Target: DUF2808 domain-containing protein, from Cyanobacteriota (the sequence may be one domain of it): MRKTAFICFSTVMVGFSLDVLPSLAQSFFSVPPVKINIHNPQFIEGRKNRTTISVVIPENAGASLRKIVLDQLPNIDTWDWGTQPPRVYTGLYSLRGKGRDGLATAELINDENTLMLSLDPAIDPGEQVNVVMRGFNPDASVYQWRTGLVPDGENPVTYQGPILRLNIYKYPHR
Starting design, a 64-residue minibinder and the first parent: QQDEEDEYEEFLKLFQQILQEFREELKSDDGDDEDEEEFLEDYKEFLKDFQEFLEEFREELRRQ

Modelled complex:
Amino acid sequence: MRKTAFICFSTVMVGFSLDVLPSLAQSFFSVPPVKINIHNPQFIEGRKNRTTISVVIPENAGASLRKIVLDQLPNIDTWDWGTQPPRVYTGLYSLRGKGRDGLATAELINDENTLMLSLDPAIDPGEQVNVVMRGFNPDASVYQWRTGLVPDGENPVTYQGPILRLNIYKYPHR
Amino acid sequence: QQDEEDEYEEFLKLFQQILQEFREELKSDDGDDEDEEEFLEDYKEFLKDFQEFLEEFREELRRQ
């Protein structure tokens, strides 16, 4: 009769073991931010530019945006994103960059043909984030990037977004 | 000759699209001082490029 308590103890240990197991959960966008755009009002080769990457994070994205990654497709030249700290604002894109500053900062890392923009803090669902970089236009061509969006959290699953494109033109008679 | 005029006309179209964007932004009264200075500098540089382009385009048309 005293052995019956031992069986109840074993049941508790099974439940307790499940509580201490580490989660293998992945962080991912339930609804990915499919609206990704790039803007550059300077279209002439060699000129100073202001290039803005805009991401609309849907209200039901299920995760905040931590990183934006652009991998340049092969071309005759490499895009110069500059060395100045990027500016970040939220709201609709505009040439003036009229939106709310101060919600986040971005760290720019450029390694050959890969741009990585790390947002701190991550941008919450329901926002549109705009990251502004000042660099120089490359030689005239059509430039393209594969996009990757990294959600905030542990073990993030990168969303592979659309190809972005910018045209750079040679000035007439040059 | 006709290829050169087509290039200038394409550039004119590009400049006009960007000018329209700048004009829309100039209607706004809702920016802080730092953003305003950078925006106005960008606009001034754009206008310089456009003015130089218009002079070259007029010269191209004169050769016609």
The structures and the outcomes below are all computed, not measured, so whether any of these designs really binds is unknown.

The first step applies Glu7Tyr/Asp49Leu to the parent. Glu7, on the binder's helix 1, only grazes the target's Pro172 and His173. Asp49, on helix 2, hydrogen-bonds to the target's Gln42 and forms a salt bridge with its Arg47. Is the double variant worth synthesizing if the goal is tighter binding?

Prediction: No, it probably binds worse, and the parent stays. Tyr7 rests on Pro172 and its side chain hydrogen-bonds to the backbone of Lys170. Leu49 still lies against Arg47, and its backbone bonds to Tyr171, but the salt bridge is gone. That lost charge pairing may contribute, though this step cannot separate the two mutations.

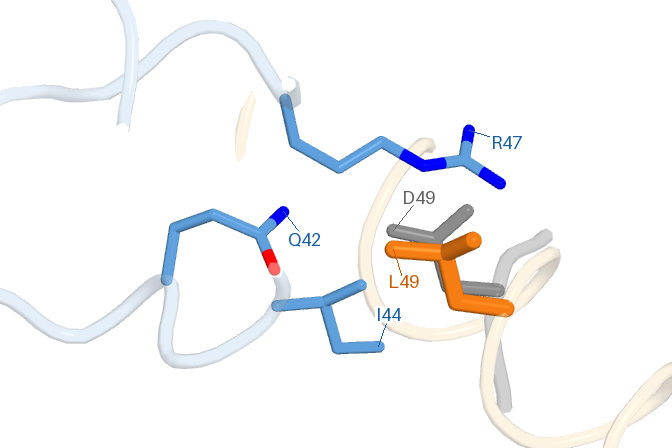
Close-up of Asp49Leu with the target's Gln42, Ile44 and Arg47; the old side chain is gray, the new one orange and the target's residues blue. Here and below, any dashes link polar atoms that lie close in one sampled model; a bond that most other predictions lack is treated as absent in the text.

The next step tries Phe39Leu/Glu56Lys on the same parent. Both positions are on helix 2. Phe39 lies against the target's Leu95 and Arg96, while Glu56 contacts Tyr171 and hydrogen-bonds to it. Which is expected to bind the target more tightly, the variant or the parent?

Prediction: The parent does, by a large margin, so it is kept. Leu39 still reaches Leu95 and Arg96. Lys56 is left with only marginal contact to Tyr171 and His173. Placing a positive charge near the target's basic tail is a plausible cost, but Phe39Leu changes at the same time and may share the blame.

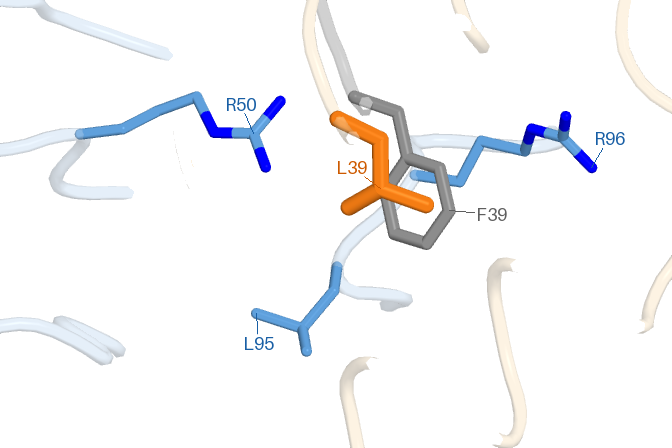
Close-up of Phe39Leu with the target's Arg50, Leu95 and Arg96.

Now take Glu7Tyr/Ser28Glu/Glu56Phe, again on the starting design. Glu7 grazes Pro172 and His173. Ser28, in the loop between the helices, sits at the edge of Arg96. Glu56 contacts and hydrogen-bonds to Tyr171. Is the effect on affinity positive, negative or null?

Prediction: Null, or close to it; the parent stays. Tyr7 again settles on Pro172 and bonds to the backbone of Lys170. Glu28 adds little. Phe56 leaves Tyr171 and lies against Arg174 instead. The new contacts at Tyr7 may offset what is lost at position 56, but that is only an inference.

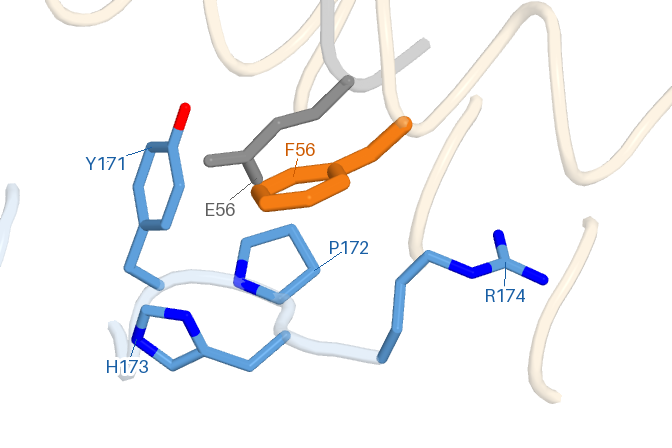
Close-up of Glu56Phe with the target's Tyr171, Pro172, His173 and Arg174.

Hey, Phe11Met/Asp42Glu: good idea or bad idea for binding? In the parent, Phe11 on helix 1 touches a broad stretch of the target: Phe43, Ile44, Tyr169, Lys170, Tyr171 and Pro172. Asp42 on helix 2 forms salt bridges with Arg50 and Arg134.

Prediction: Neither, really. Binding is expected to hold steady, and the parent is unchanged. Met11 keeps only Tyr169 and Pro172, while Glu42 retains both salt bridges and also lies along Arg50. Both mutations preserve the basic character of the side chain, greasy at 11 and acidic at 42, which may explain the tolerance.

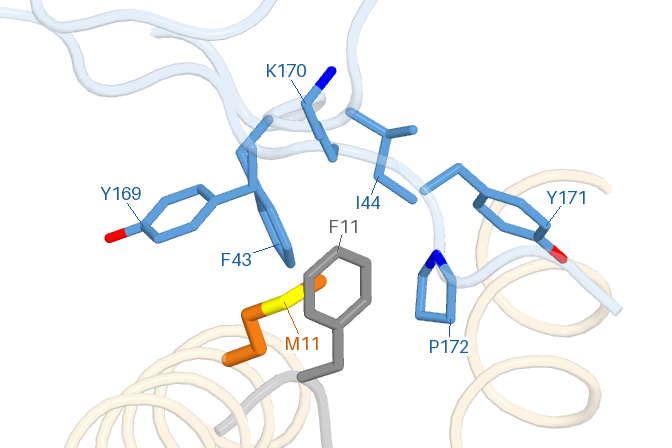
Close-up of Phe11Met with the target's Phe43, Ile44, Tyr169, Lys170, Tyr171 and Pro172.

What would you expect if Ile18Gln/Asp35Gln were applied to the parent? Ile18, on helix 1, touches Pro41 and Phe43. Asp35, on helix 2, forms a salt bridge with the target's Arg87 but also sits close to Asp101, which carries the same charge as it does.

Prediction: Expect stronger binding, probably. This variant becomes the new parent. Gln18 keeps both of its neighbors, and Gln35 rests against Arg87 without a charge. Relief from the repulsion with Asp101 could outweigh the lost salt bridge, but the two mutations arrive together and neither can claim the gain.

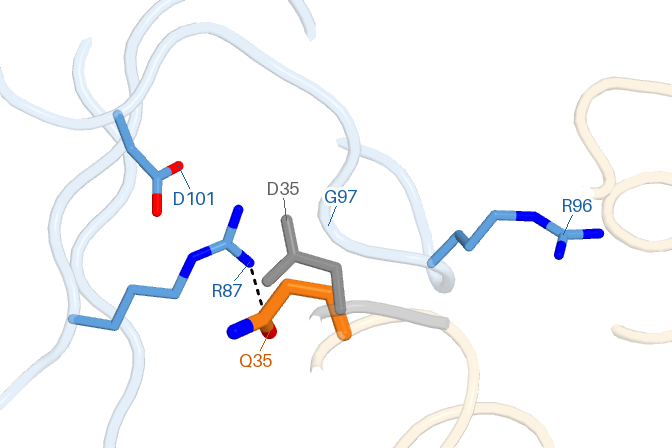
Close-up of Asp35Gln with the target's Arg87, Arg96, Gly97 and Asp101.

The new parent meets Glu7Tyr/Asp42Glu. Glu7 now rests against Pro172, and Asp42 still pairs with Arg50 and Arg134. Is this variant worth synthesizing if tighter binding is the goal?

Prediction: Probably not; binding looks unchanged, and the parent stays. Tyr7 keeps Pro172 and gains a side-chain hydrogen bond to the backbone of Lys170. Glu42 holds Arg50 but lets go of Arg134. A modest gain and a modest loss may cancel here.

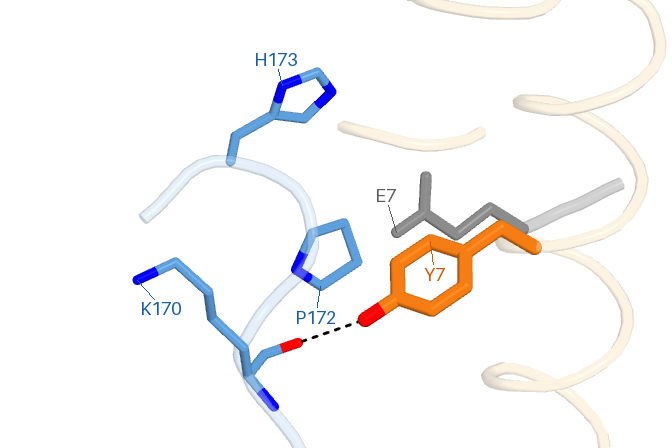
Close-up of Glu7Tyr with the target's Lys170, Pro172 and His173.

Compare Glu25Phe/Glu60Leu with the parent. Glu25, near the end of helix 1, contacts Leu95 and Arg96. Its side chain forms a salt bridge with Arg96 and a hydrogen bond to that residue's backbone, and its own backbone bonds to Arg96 too. Glu60, on helix 2, scarcely reaches His173. Which binds more tightly?

Prediction: The parent is expected to, and it is kept. Phe25 sits on Ser94 and Leu95 and keeps the bond from its backbone, but loses its side-chain hold on Arg96. Leu60 finds no steady contact. The weaker grip on Arg96 may matter, though the pair is not separated.

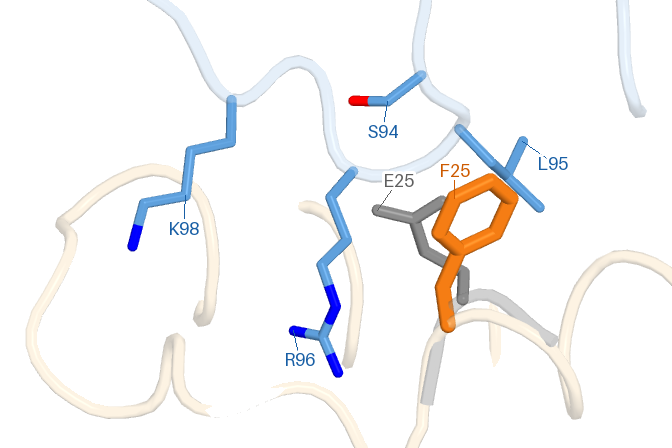
Close-up of Glu25Phe with the target's Ser94, Leu95, Arg96 and Lys98.

Is the effect of Phe11Glu/Glu38Gln on affinity positive, negative or null? Phe11 has the same broad contact as before, from Phe43 and Ile44 across to Tyr169 through Pro172. Glu38, on helix 2, forms a salt bridge with Arg134.

Prediction: Negative, and strongly so; the parent stays. Glu11 is reduced to faint contact with Tyr169 and His173. Gln38 stays on Arg134 and hydrogen-bonds to it. A charged side chain suits this largely aromatic, greasy surface poorly, which is the likelier source of the loss, though not a proven one.

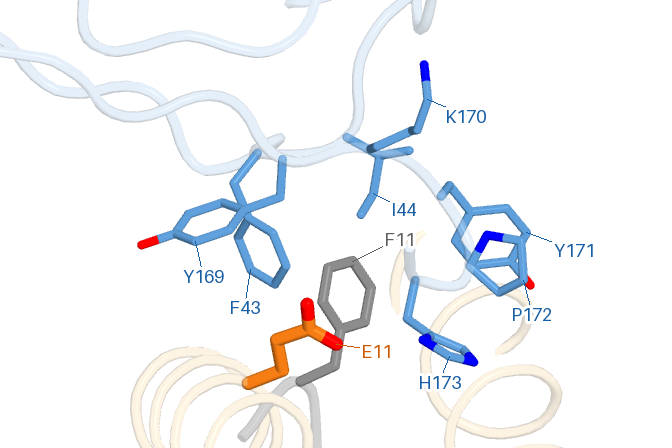
Close-up of Phe11Glu with the target's Phe43, Ile44, Tyr169, Lys170, Tyr171, Pro172 and His173.

Hey, Phe15Met/Phe53Met: good idea or bad idea? Phe15, on helix 1, touches Phe43 and Ile44. Phe53, on helix 2, lies against Tyr171, and its backbone hydrogen-bonds to that residue.

Prediction: Bad idea; binding is expected to drop, and the parent is retained. Met15 keeps Phe43 but not Ile44. Met53 keeps the backbone bond yet loses its side-chain contact with Tyr171. Two aromatic rings are lost beside aromatic target residues, a reasonable explanation that still doesn't say which one matters more.

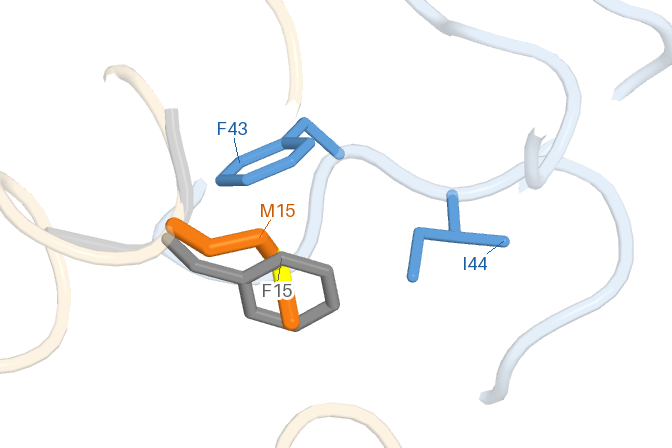
Close-up of Phe15Met with the target's Phe43 and Ile44.

What would you expect from Glu7Lys/Glu25Ser/Glu52Asp on the parent? Glu7 rests on Pro172. Glu25 holds Leu95 and Arg96 through contact, hydrogen bonds and a salt bridge. Glu52, on helix 2, is only at the fringe of Tyr171.

Prediction: Expect roughly unchanged binding, with the parent kept. Lys7 has weaker contact with Pro172, and Asp52 stays at the fringe. Ser25 loses the salt bridge but still touches Leu95 and Arg96 and keeps its backbone bond. Those surviving contacts may be enough, so the charge at 25 looks helpful at most, not essential.

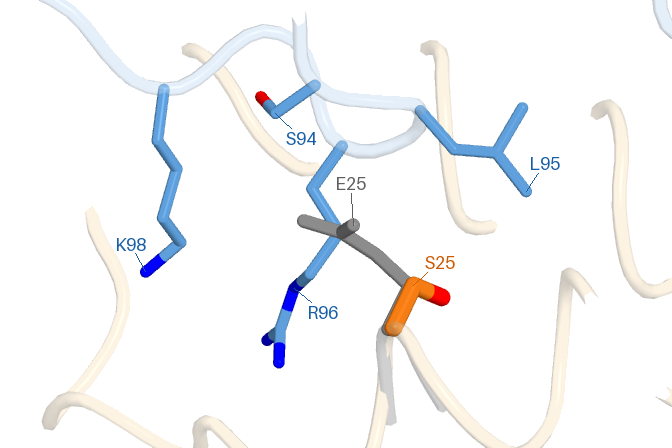
Close-up of Glu25Ser with the target's Ser94, Leu95, Arg96 and Lys98.

Next comes Phe11Gln/Glu56Trp. Phe11 still spans Phe43, Ile44 and Tyr169 through Pro172. Glu56 touches Tyr171 and, in this parent, also forms a salt bridge with Arg174. Is the variant worth synthesizing for tighter binding?

Prediction: No, it probably binds worse, and the parent stands. Gln11 only skims Lys170 and Pro172. Trp56 moves onto Pro172 and His173, with a side-chain hydrogen bond to the backbone of His173. A polar side chain at 11 gives up most of the greasy contact, a likely cost that the new tryptophan contacts don't appear to repay.

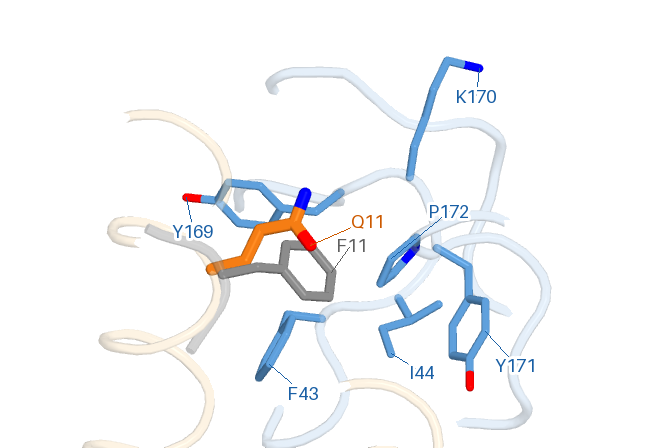
Close-up of Phe11Gln with the target's Phe43, Ile44, Tyr169, Lys170, Tyr171 and Pro172.

Compare Asp29Glu/Asp42Glu/Asp49Leu with the parent. Asp29, in the loop, is at the margin of Arg96. Asp42 pairs with Arg50 and Arg134. Asp49 touches Ile44 and forms a salt bridge with Arg47. Which binds the target more tightly?

Prediction: The triple variant is expected to, and it becomes the new parent. The backbone of Glu29 now hydrogen-bonds to Lys98. Glu42 stays with Arg50 but not Arg134, and Leu49 lies on Arg47 without the salt bridge. The added loop bond may help, but the contacts don't settle which mutation earns the gain.

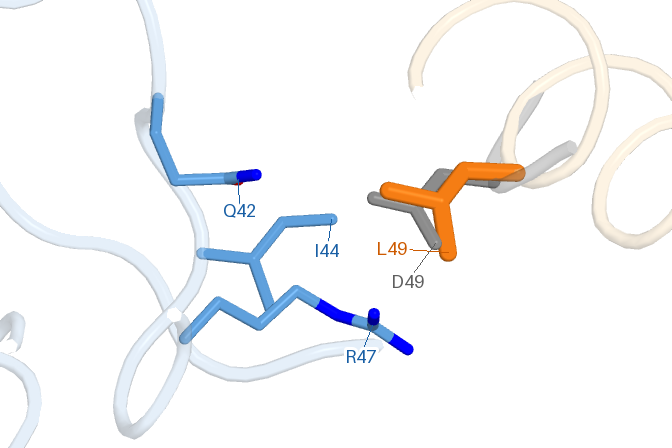
Close-up of Asp49Leu with the target's Gln42, Ile44 and Arg47.

Is the effect of Phe15His/Glu25Asp/Glu29Pro positive, negative or null? In the new parent, Phe15 touches Phe43. Glu25 contacts Leu95 and Arg96 and hydrogen-bonds to their backbones, and its own backbone bonds to Arg96. Glu29 makes its backbone bond to Lys98.

Prediction: Negative, by a large amount; the parent stays. The whole predicted pose shifts. His15 reaches Phe43 and Tyr169, Asp25 keeps the contacts of Glu25, and Pro29 loses the bond to Lys98. That loss may contribute, but with three mutations and a moved binder, no single cause stands out.

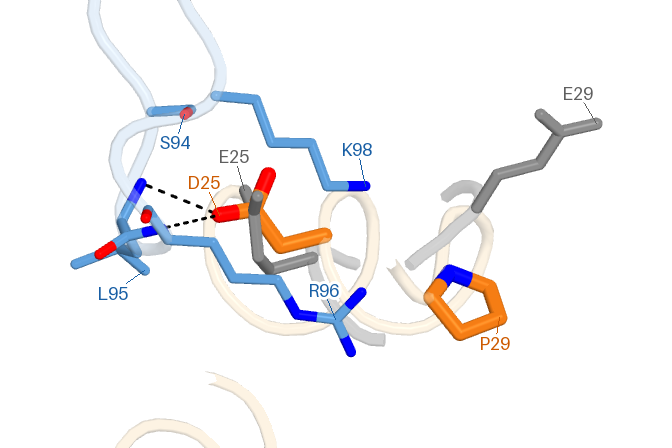
Close-up of Glu25Asp and Glu29Pro with the target's Ser94, Leu95, Arg96 and Lys98.

Hey, Ser28Glu/Glu56Phe: good idea or bad idea for binding? Ser28 now hydrogen-bonds to Arg96. Glu56 contacts Tyr171, hydrogen-bonds to it and forms a salt bridge with Arg174.

Prediction: Bad idea; binding is expected to drop, and the parent is kept. Glu28 bonds to Arg96 through its backbone. Phe56 touches Tyr171 and His173 but can't replace the hydrogen bond or the salt bridge. The same pair, with Glu7Tyr, looked neutral on the starting design, where Glu56 had no salt bridge to lose; that may explain the difference.

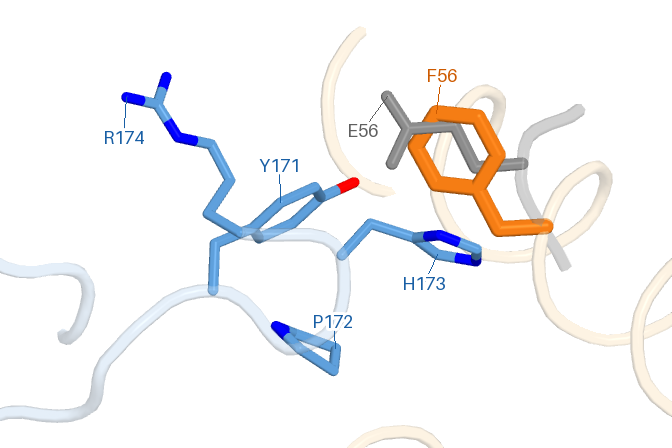
Close-up of Glu56Phe with the target's Tyr171, Pro172, His173 and Arg174.

What would you expect if Glu7Tyr/Glu52Gly were applied to the parent? Glu7 rests on Pro172, and Glu52 is at the fringe of Tyr171.

Prediction: Expect roughly unchanged binding; the parent remains. Tyr7 keeps Pro172 and bonds to the backbone of Lys170, while Gly52 stays marginal. Nearby, Leu49 trades Arg47 for Tyr171, and Glu56 loses its hydrogen bond to Tyr171. These gains and losses may simply balance.

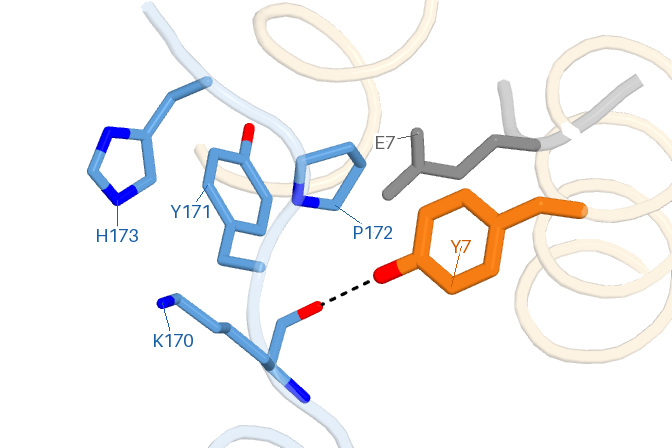
Close-up of Glu7Tyr with the target's Lys170, Tyr171, Pro172 and His173.

The following step is Phe11Met/Gln18Met/Asp30Pro. Phe11 covers its usual stretch from Phe43 to Pro172, Gln18 touches Pro41 and Phe43, and Asp30, in the loop, forms a salt bridge with Arg96. Is it worth synthesizing for tighter binding?

Prediction: Probably not; binding looks unchanged, and the parent stays. Met11 keeps Phe43, Ile44, Tyr169 and Pro172, and Met18 keeps both neighbors. Pro30 has only slight contact with Arg96 and Lys98. Methionine's greasy side chain probably preserves enough at 11 and 18 to limit the damage.

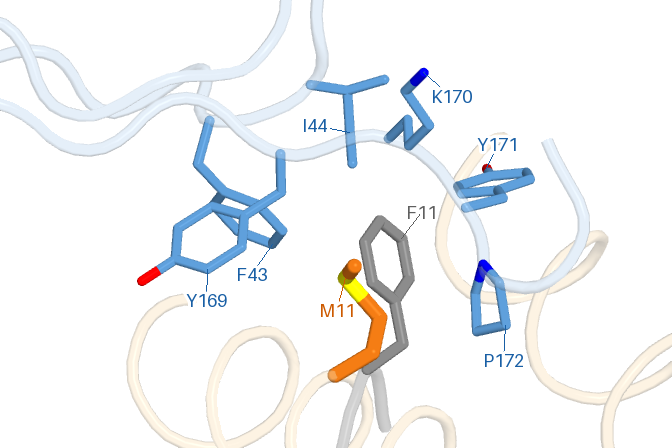
Close-up of Phe11Met with the target's Phe43, Ile44, Tyr169, Lys170, Tyr171 and Pro172.

Compare Glu7Lys/Leu14Phe/Glu56Pro with the parent. Glu7 rests on Pro172, Leu14 on helix 1 touches Phe43 and Tyr169, and Glu56 holds Tyr171 and Arg174. Which binds more tightly?

Prediction: The parent does, by a large margin. Lys7 loses steady contact, Phe14 keeps both of its partners, and Pro56 touches only Arg174. Proline fits badly inside a helix, so Glu56Pro is a plausible culprit, though the other two mutations aren't ruled out.

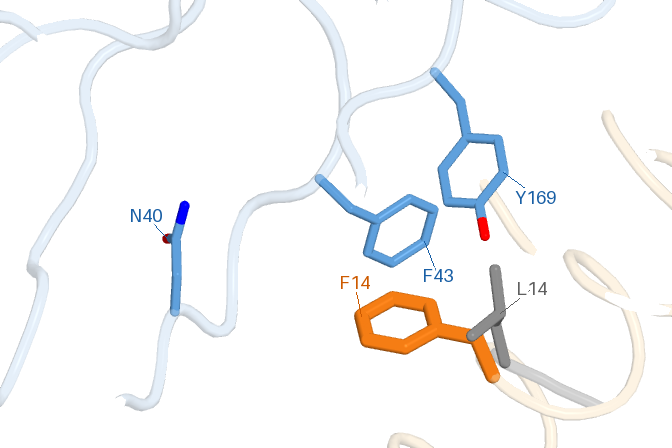
Close-up of Leu14Phe with the target's Asn40, Phe43 and Tyr169, the old binder laid onto the new pose.

The best design overall is therefore the parent from the Asp29Glu/Asp42Glu/Asp49Leu step, which also carries Ile18Gln/Asp35Gln: QQDEEDEYEEFLKLFQQQLQEFREELKSEDGDDEQEEEFLEEYKEFLKLFQEFLEEFREELRRQ

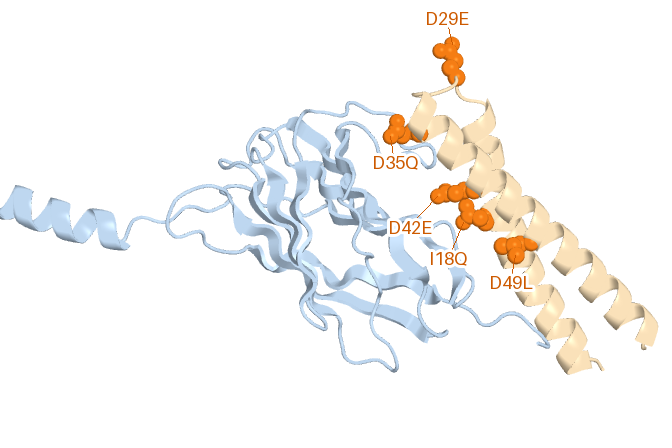
The whole final complex, with the target pale blue, the binder pale orange and the side chains that differ from the start shown as orange spheres.

What does this target want from a binder? The predictions favor a greasy helix 1 against Phe43, Ile44 and the stretch from Tyr169 to Pro172. Position 11 is the clearest case: phenylalanine or methionine holds, while both steps with a polar or charged replacement fall. Phenylalanine also looks preferable at 15, and perhaps at 39 and 53, though those mutations never came alone. Position 18 tolerates glutamine or methionine.

Helix 2 and the loop face many arginines, so acidic side chains suit positions 36, 38 and 42, where glutamate serves as well as aspartate. At 56, glutamate is the safest choice: lysine, proline and tryptophan all appear in losing steps, and phenylalanine in one losing and one neutral step. At 35, near Asp101, uncharged glutamine is favored over aspartate. Position 49 stays open, since leucine appears in both a losing and a winning step. Position 7 is forgiving of tyrosine, and serine passes at 25. What the predictions advise against is charge at 11, and, more tentatively, proline at 29 or 56.